Designing a minibinder for a winged helix-turn helix domain-containing protein

The target is a winged helix-turn helix domain-containing protein: MKIFITDKQKAELEHLHDTSRDKRVCDRIKAVLLASEGWSSAMIAQALRLHETTVNQHINDYVNTRKLKPENGGSASRLCAEKTALLISYLSQHLFHHAHDIVAYVEHRWAIRFSIPGMNKWLHRHGFSGFVE

Starting binder: SIARLIRAAERLLSRPNLSRIARIILNDFLRTFRRRAAAAEDGDDDDEDEDEDEEELMRPAIRIVKFIRSQ

The two are predicted to dock like this:
């Protein structure tokens, strides 16, 4: 199975691999990079000395995270401190029932796209709850 | 043999087009191979049971080296 990653994603993964001392993090990154170069899960498992099911889990987790989040990384890193303060103020003054409405507002206002899970994580981090049912 | 596998991996590492992650994999294999080769030199005449463990390591390593070579 071959996955496709951008040059930016590849550089980010390589940097994280170079700076991490956690073997489990490094194995996860290696699995994704090898899959992007066309290695089969069986070959990756042999190279990393992992079970093939573990390799598949690492690859699927990365692919699914990418499908559920903008490629621009985590929600908090997309909003500077000023925009974060403005969004917190707006949410404190308005009633929202669904995270997708907040995602639409942020995209309209600043042309910044959040995934629904990314917005939920941001909301929880900043003390907002009860938006997603 | 393990010496032959070490030389094969070293030749692949000299290629300019080898990807960064493939280099990391080959270097990990080399570290393991060299450690095992040093241990074998210390007791290679009397230790036939390690041939089975070497085969389990060597077979996947040979397959990986051949795969990288074919790239």
């Amino acid at each position: 199975m071959k996955i496709f990653i951008t040059d930016k994603q590849k550089a980010e993964l390589e940097h994280l691999h170079d700076t991490s001392r956690d073997k489990r993090v490094c194995d996860r990154i290696k699995a994704v990079l090898l899959a992007s170069e066309g290695w089969s899960s069986a070959m990756i498992a042999q190279a990393l000395r992992l079970h093939e099911t573990t390799v598949n889990q690492h690859i699927n987790d990365y692919v699914n995270t990418r499908k559920l989040k903008p490629e621009n990384g985590g929600s908090a890193s997309r909003l500077c401190a000023e925009k974060t303060a403005l969004l917190i103020s707006y949410l404190s003054q308005h009633l929202f029932h669904h995270a997708h409405d907040i995602v639409a507002y942020v995209e309209h206002r600043w042309a910044i796209r959040f995934s629904i899970p990314g917005m939920n994580k941001w909301l929880h981090r900043h003390g907002f709850s009860g938006f997603v049912e | 043999s393990i010496a032959r596998l070490i030389r094969a991996a070293e030749r692949l590492l000299s290629r300019p087009n080898l990807s960064r992650i493939a280099r990391i994999i080959l270097n990990d294999f080399l570290r393991t191979f060299r450690r095992r080769a040093a241990a074998a030199e210390d007791g290679d005449d009397d230790d036939e049971d390690e041939d089975e463990d070497e085969e389990e390591l060597m077979r996947p390593a040979i397959r990986i080296v051949k795969f990288i070579r074919s790239q």

All structures and effects of substitutions described here are computed rather than measured.

What does I25E+F67Y do to the starting binder? The modelled interaction gets much weaker. Originally, binder Ile25 in helix 2 rests against target Leu34 and Ala47, and Phe67 in helix 3 against target Trp39 and Met43. The new design cannot be placed reliably, perhaps because glutamate brings a charge onto a nonpolar patch.

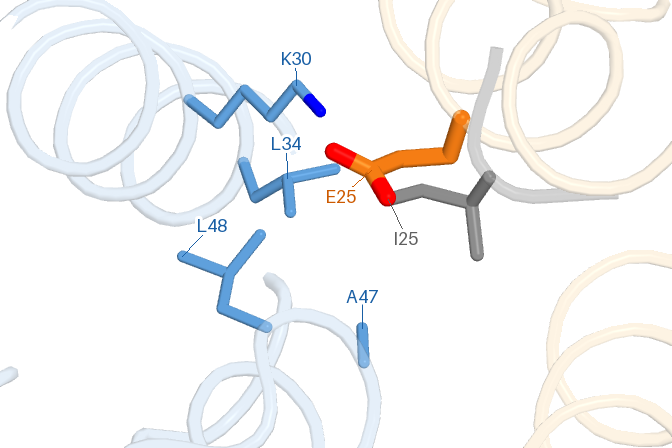
I25E, with the old side chain gray, the new one orange, and target Lys30, Leu34, Ala47 and Leu48 blue. The close-ups each come from a single predicted structure, whose polar contacts are dashed; the text follows the consensus of the predictions, so the two can differ.

How does I64R+F67L fare? It is computed to be unfavorable. Both substitutions change helix 3, where Ile64 covers target Trp39, Met43 and Ala47. No dependable binding arrangement emerges; arginine may suit that greasy surface poorly, though the leucine could also contribute.

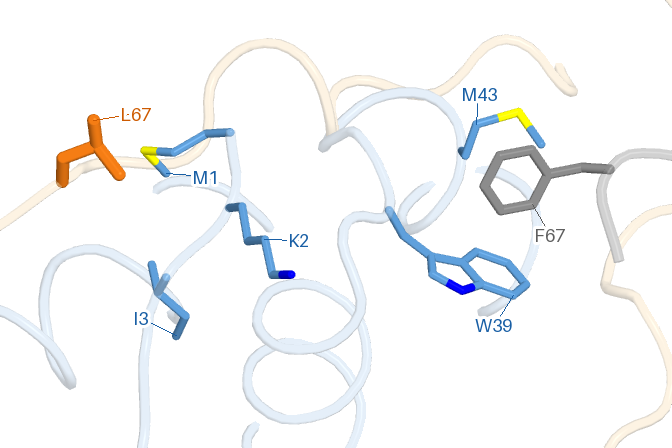
F67L laid onto the baseline's pose, near target Trp39 and Met43.

What about two tyrosines, S19Y+I64Y? They are predicted to be highly damaging. In the baseline, the binder's loop residue Ser19 hydrogen-bonds to target Glu37. Bulky rings may crowd this site or the patch under binder position 64, but the design's placement is too uncertain to tell.

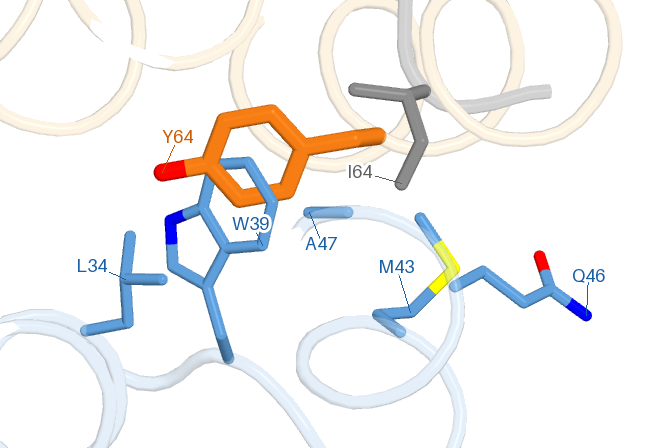
I64Y laid onto the baseline's pose, near target Trp39, Met43 and Ala47.

What follows from R20K+I64W? The modelled interaction weakens. Arg20 in binder helix 2 forms salt bridges with target Glu14 and Asp18. Lysine keeps the charge with less reach, and tryptophan may be too large at position 64. With no reliable new arrangement, both explanations are tentative.

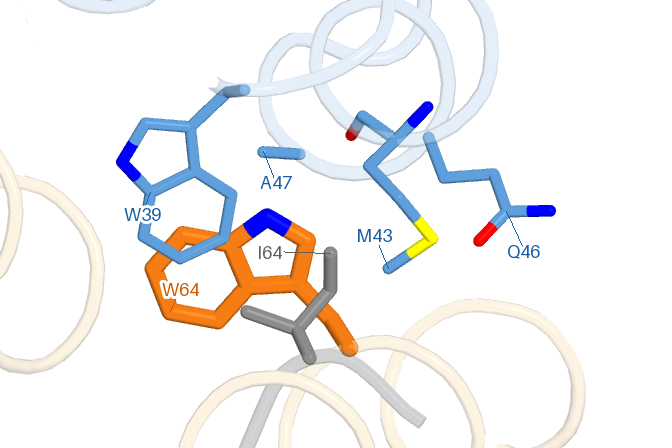
I64W beside target Trp39, Met43, Gln46 and Ala47.

Does F29Y+P60V make a difference? It is predicted to be neutral, so the starting binder remains the baseline. Tyr29 in helix 2 adds a hydrogen bond to the backbone of target Ala47, and Val60 in helix 3 takes over proline's contact with target Gln46. Binder Ile24 and Leu57 gain contact with target His17 and Arg49 respectively, but Ile64 loses target Trp39 and Met43, possibly cancelling the gains.

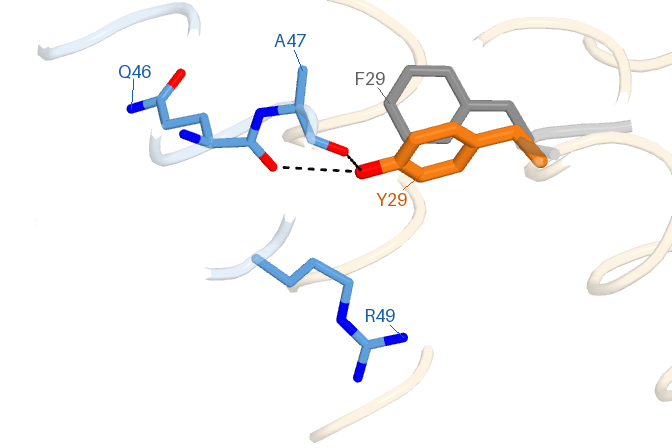
F29Y beside target Gln46, Ala47 and Arg49.

What happens with R20Y+I24A in helix 2? The modelled interaction gets stronger, and this design becomes the baseline. In place of arginine's salt bridges, Tyr20 lies against target Glu14, His17, Asp18 and Leu33, hydrogen-bonding to His17 and Asp18. Binder position 24 only grazes the target before and after. The ring's broader fit is the likely benefit, although the smaller alanine may help make room.

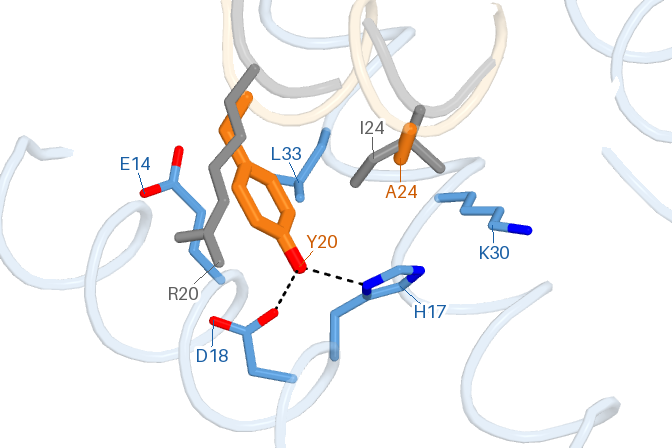
R20Y+I24A among target Glu14, His17, Asp18, Lys30 and Leu33.

How does S19K+I25S compare with this baseline? It is predicted to be severely deleterious, and leaves the binder's position unresolved. The substitutions replace the serine bonded to target Glu37 and the isoleucine covering target Leu34. A small polar serine probably covers that leucine poorly, and lysine's charge need not make up for a well-placed hydrogen bond.

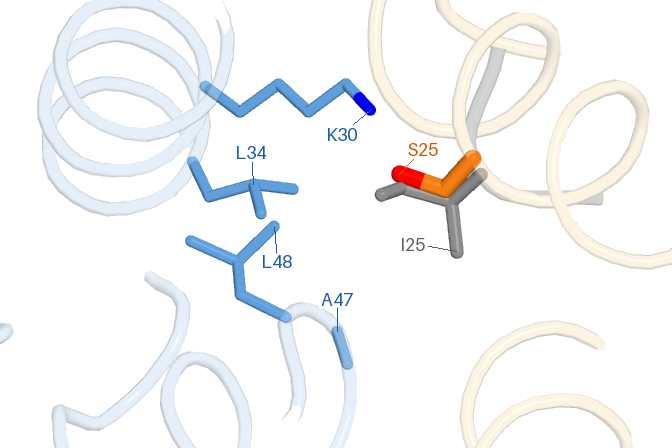
I25S beside target Lys30, Leu34, Ala47 and Leu48.

What is the effect of I21T+F67A? The pair is computed to be unfavorable. Ile21 in binder helix 2 nestles among target Lys30, Leu33 and Leu34. Threonine keeps only Leu33 of these and hydrogen-bonds to target Glu37, which loses its bond to binder Ser19. Ala67 leaves target Trp39 and scarcely reaches Met43. The lost nonpolar contact seems to outweigh a bond gained between binder Arg63 and target Gln46.

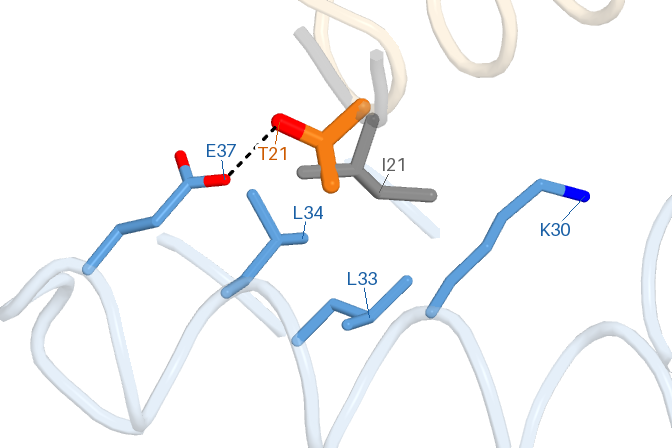
I21T beside target Lys30, Leu33, Leu34 and Glu37.

And R63Y+F67L, in helix 3? The modelled interaction becomes far weaker. The contacts do not explain this: Tyr63 engages target Met43 and hydrogen-bonds to Gln46, both of which arginine only skims, while Leu67 still meets target Trp39 and Met43.

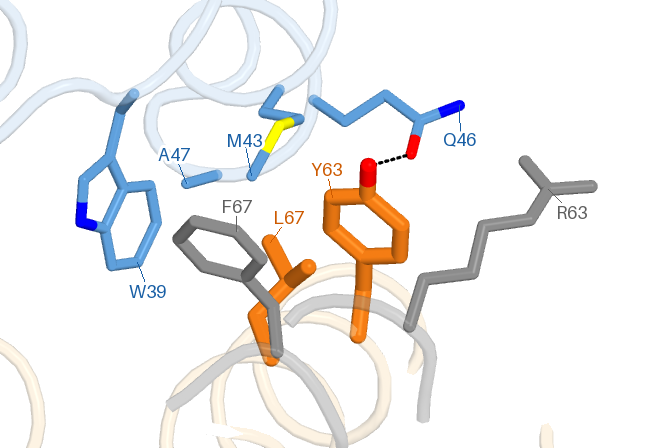
R63Y+F67L beside target Trp39, Met43, Gln46 and Ala47.

Where does A24G+I64Q lead? It is predicted to be very damaging, with no trustworthy placement. Binder Ala24 hardly meets target His17, but glycine may loosen helix 2. Glutamine, meanwhile, would put a polar amide where isoleucine covers target Trp39, Met43 and Ala47.

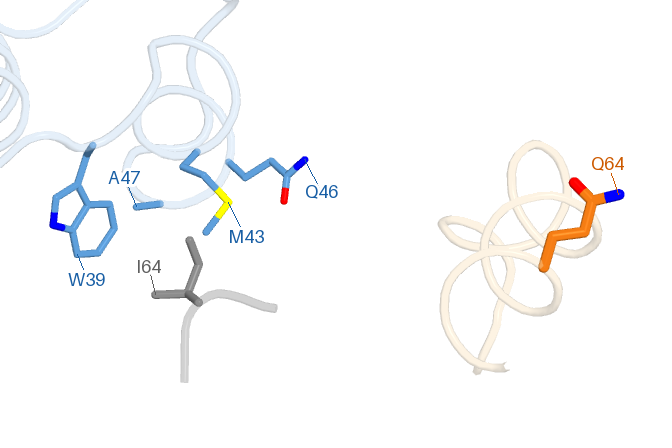
I64Q laid onto the baseline's pose, near target Trp39, Met43 and Ala47.

What comes of I21V+F67H? It is predicted to be beneficial, and both substitutions join the baseline. Val21 keeps isoleucine's contacts with target Lys30, Leu33 and Leu34, and His67 keeps a ring against target Trp39 and Met43. Binder Arg63 also regains its hydrogen bond to target Gln46. Smaller side chains of similar shape may seat the binder better, though neither can be credited alone.

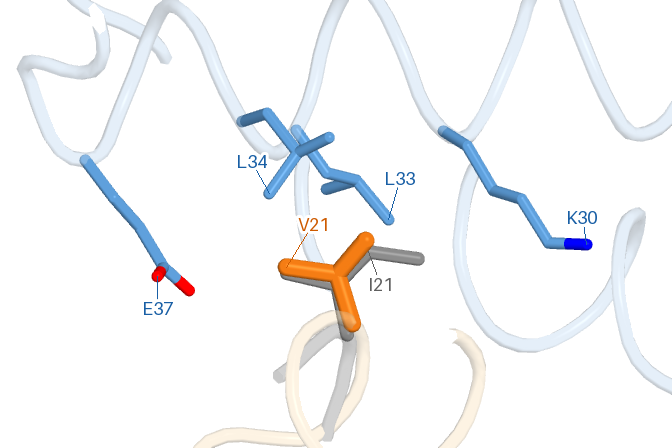
I21V beside target Lys30, Leu33, Leu34 and Glu37.

How does the baseline respond to I25E+P60Y? The pair is computed to be strongly unfavorable, and the binder has no clear position. Its Pro60 only brushes target Gln46, whereas Ile25 covers target Leu34 and Ala47. Burying a charge is again a plausible cause, though tyrosine's bulk may add to it.

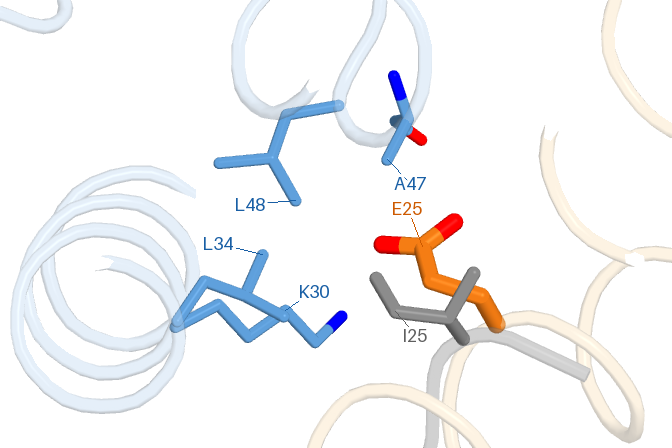
I25E laid onto the baseline's pose, near target Leu34 and Ala47.

What does P60N+I64V change? The modelled interaction stays about the same, and the baseline stands. Asn60 remains at the fringe, near target Gln46 and Arg49. Val64 gives up target Met43 but holds Trp39, Gln46 and Ala47, which apparently suffices.

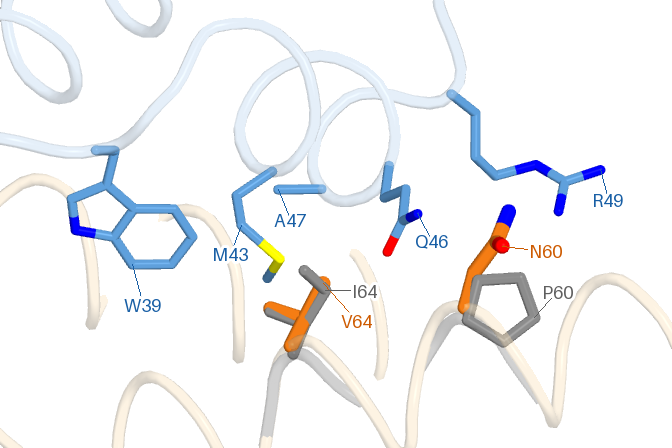
P60N+I64V beside target Trp39, Met43, Gln46, Ala47 and Arg49.

What if the pairing is M58K+I64V? This is predicted to be highly deleterious, with no reliable arrangement. Met58 in binder helix 3 has no lasting target contact. Since Val64 is tolerated in the previous design, suspicion falls on lysine, which might disturb the binder's own fold.

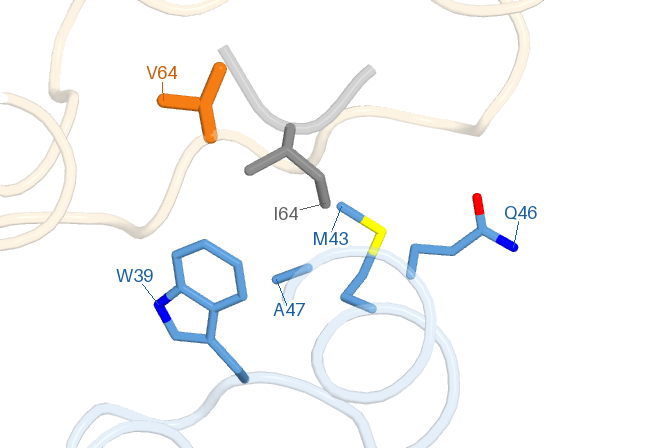
I64V laid onto the baseline's pose, near target Trp39, Met43 and Ala47.

Does E56Q+P60N shift anything? It is predicted to be neutral and is not kept. In helix 3, position 56 loses a faint contact with target Arg49, and Asn60 skims target Gln46 as proline does. Both seem too peripheral for these substitutions to matter.

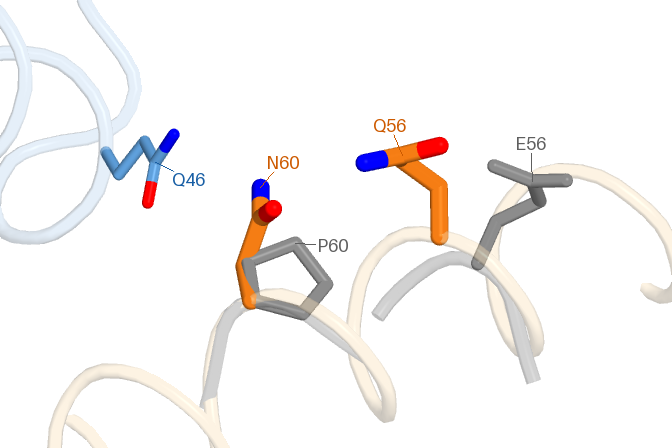
E56Q+P60N with target Gln46.

How does D51A+I64V turn out? It is predicted to be advantageous and becomes the baseline. Val64 again holds target Trp39, Gln46 and Ala47 without Met43, binder Arg63 loses its bond to target Gln46, and position 51 in helix 3 makes no steady target contact either way. These contacts do not explain the gain. Alanine might steady the helix or ease repulsion in a very acidic stretch of the binder.

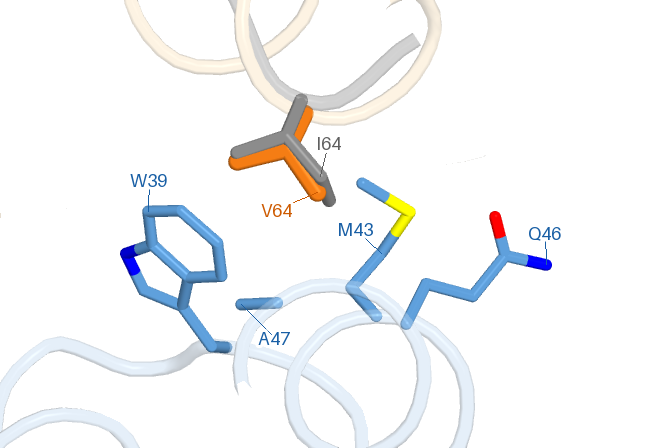
I64V beside target Trp39, Met43, Gln46 and Ala47.

What about A39I+R63N? It is predicted to be tolerated without gain, so the baseline stays. Position 39 in binder helix 2 remains out of steady contact. Asn63 hydrogen-bonds to target Gln46, which arginine only grazes, but such a bond may do little more than replace one to water.

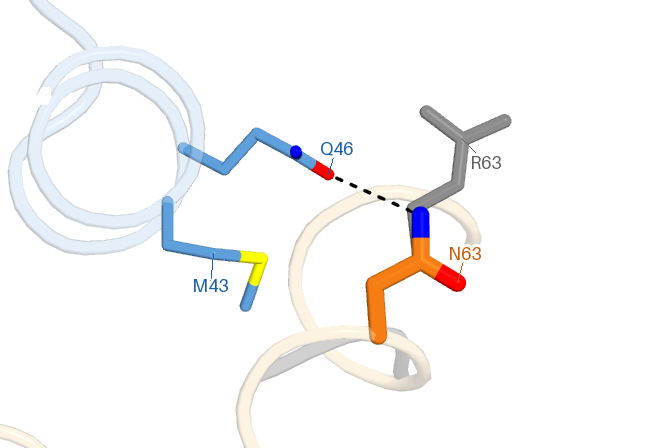
R63N beside target Met43 and Gln46.

The best design overall carries R20Y+I21V+I24A+D51A+I64V+F67H, with a confidently predicted interface and a modelled interaction far stronger than at the start: SIARLIRAAERLLSRPNLSYVARAILNDFLRTFRRRAAAAEDGDDDDEDEAEDEEELMRPAIRVVKHIRSQ

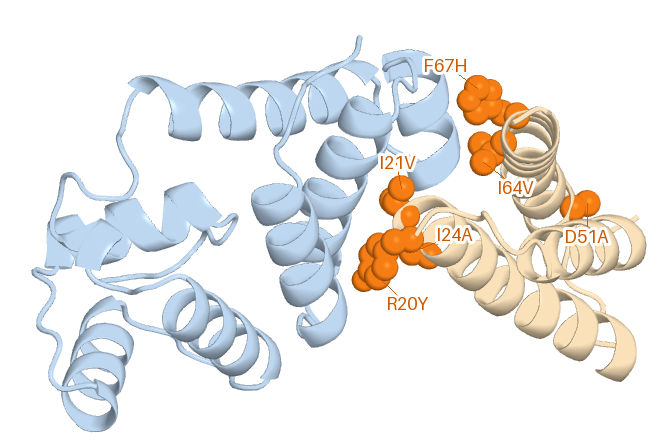
The final complex, with the target pale blue, the binder pale orange and the substituted side chains as orange spheres.

What does this target want from a binder? The predictions favor compact nonpolar side chains at the center: Val21 against target Lys30, Leu33 and Leu34, Ile25 against target Leu34 and Ala47, and Val64 against target Trp39, Gln46 and Ala47. They favor rings on either side, with Tyr20 bonding to target His17 and Asp18, and His67 lying on target Trp39 and Met43. Binder Ser19, Asp28 and Ile68 retain a hydrogen bond to target Glu37, a salt bridge to target Lys30 and contact with target Trp39, respectively. Alanine is favored at binder positions 24 and 51, while position 60 accepts valine or asparagine.

The predictions argue against polar or charged residues at binder positions 25 and 64, large rings at 64, bulky replacements for Ser19, leucine or alanine at 67, and lysine at 58. Because every substitution comes with a partner, each of these preferences is an inference.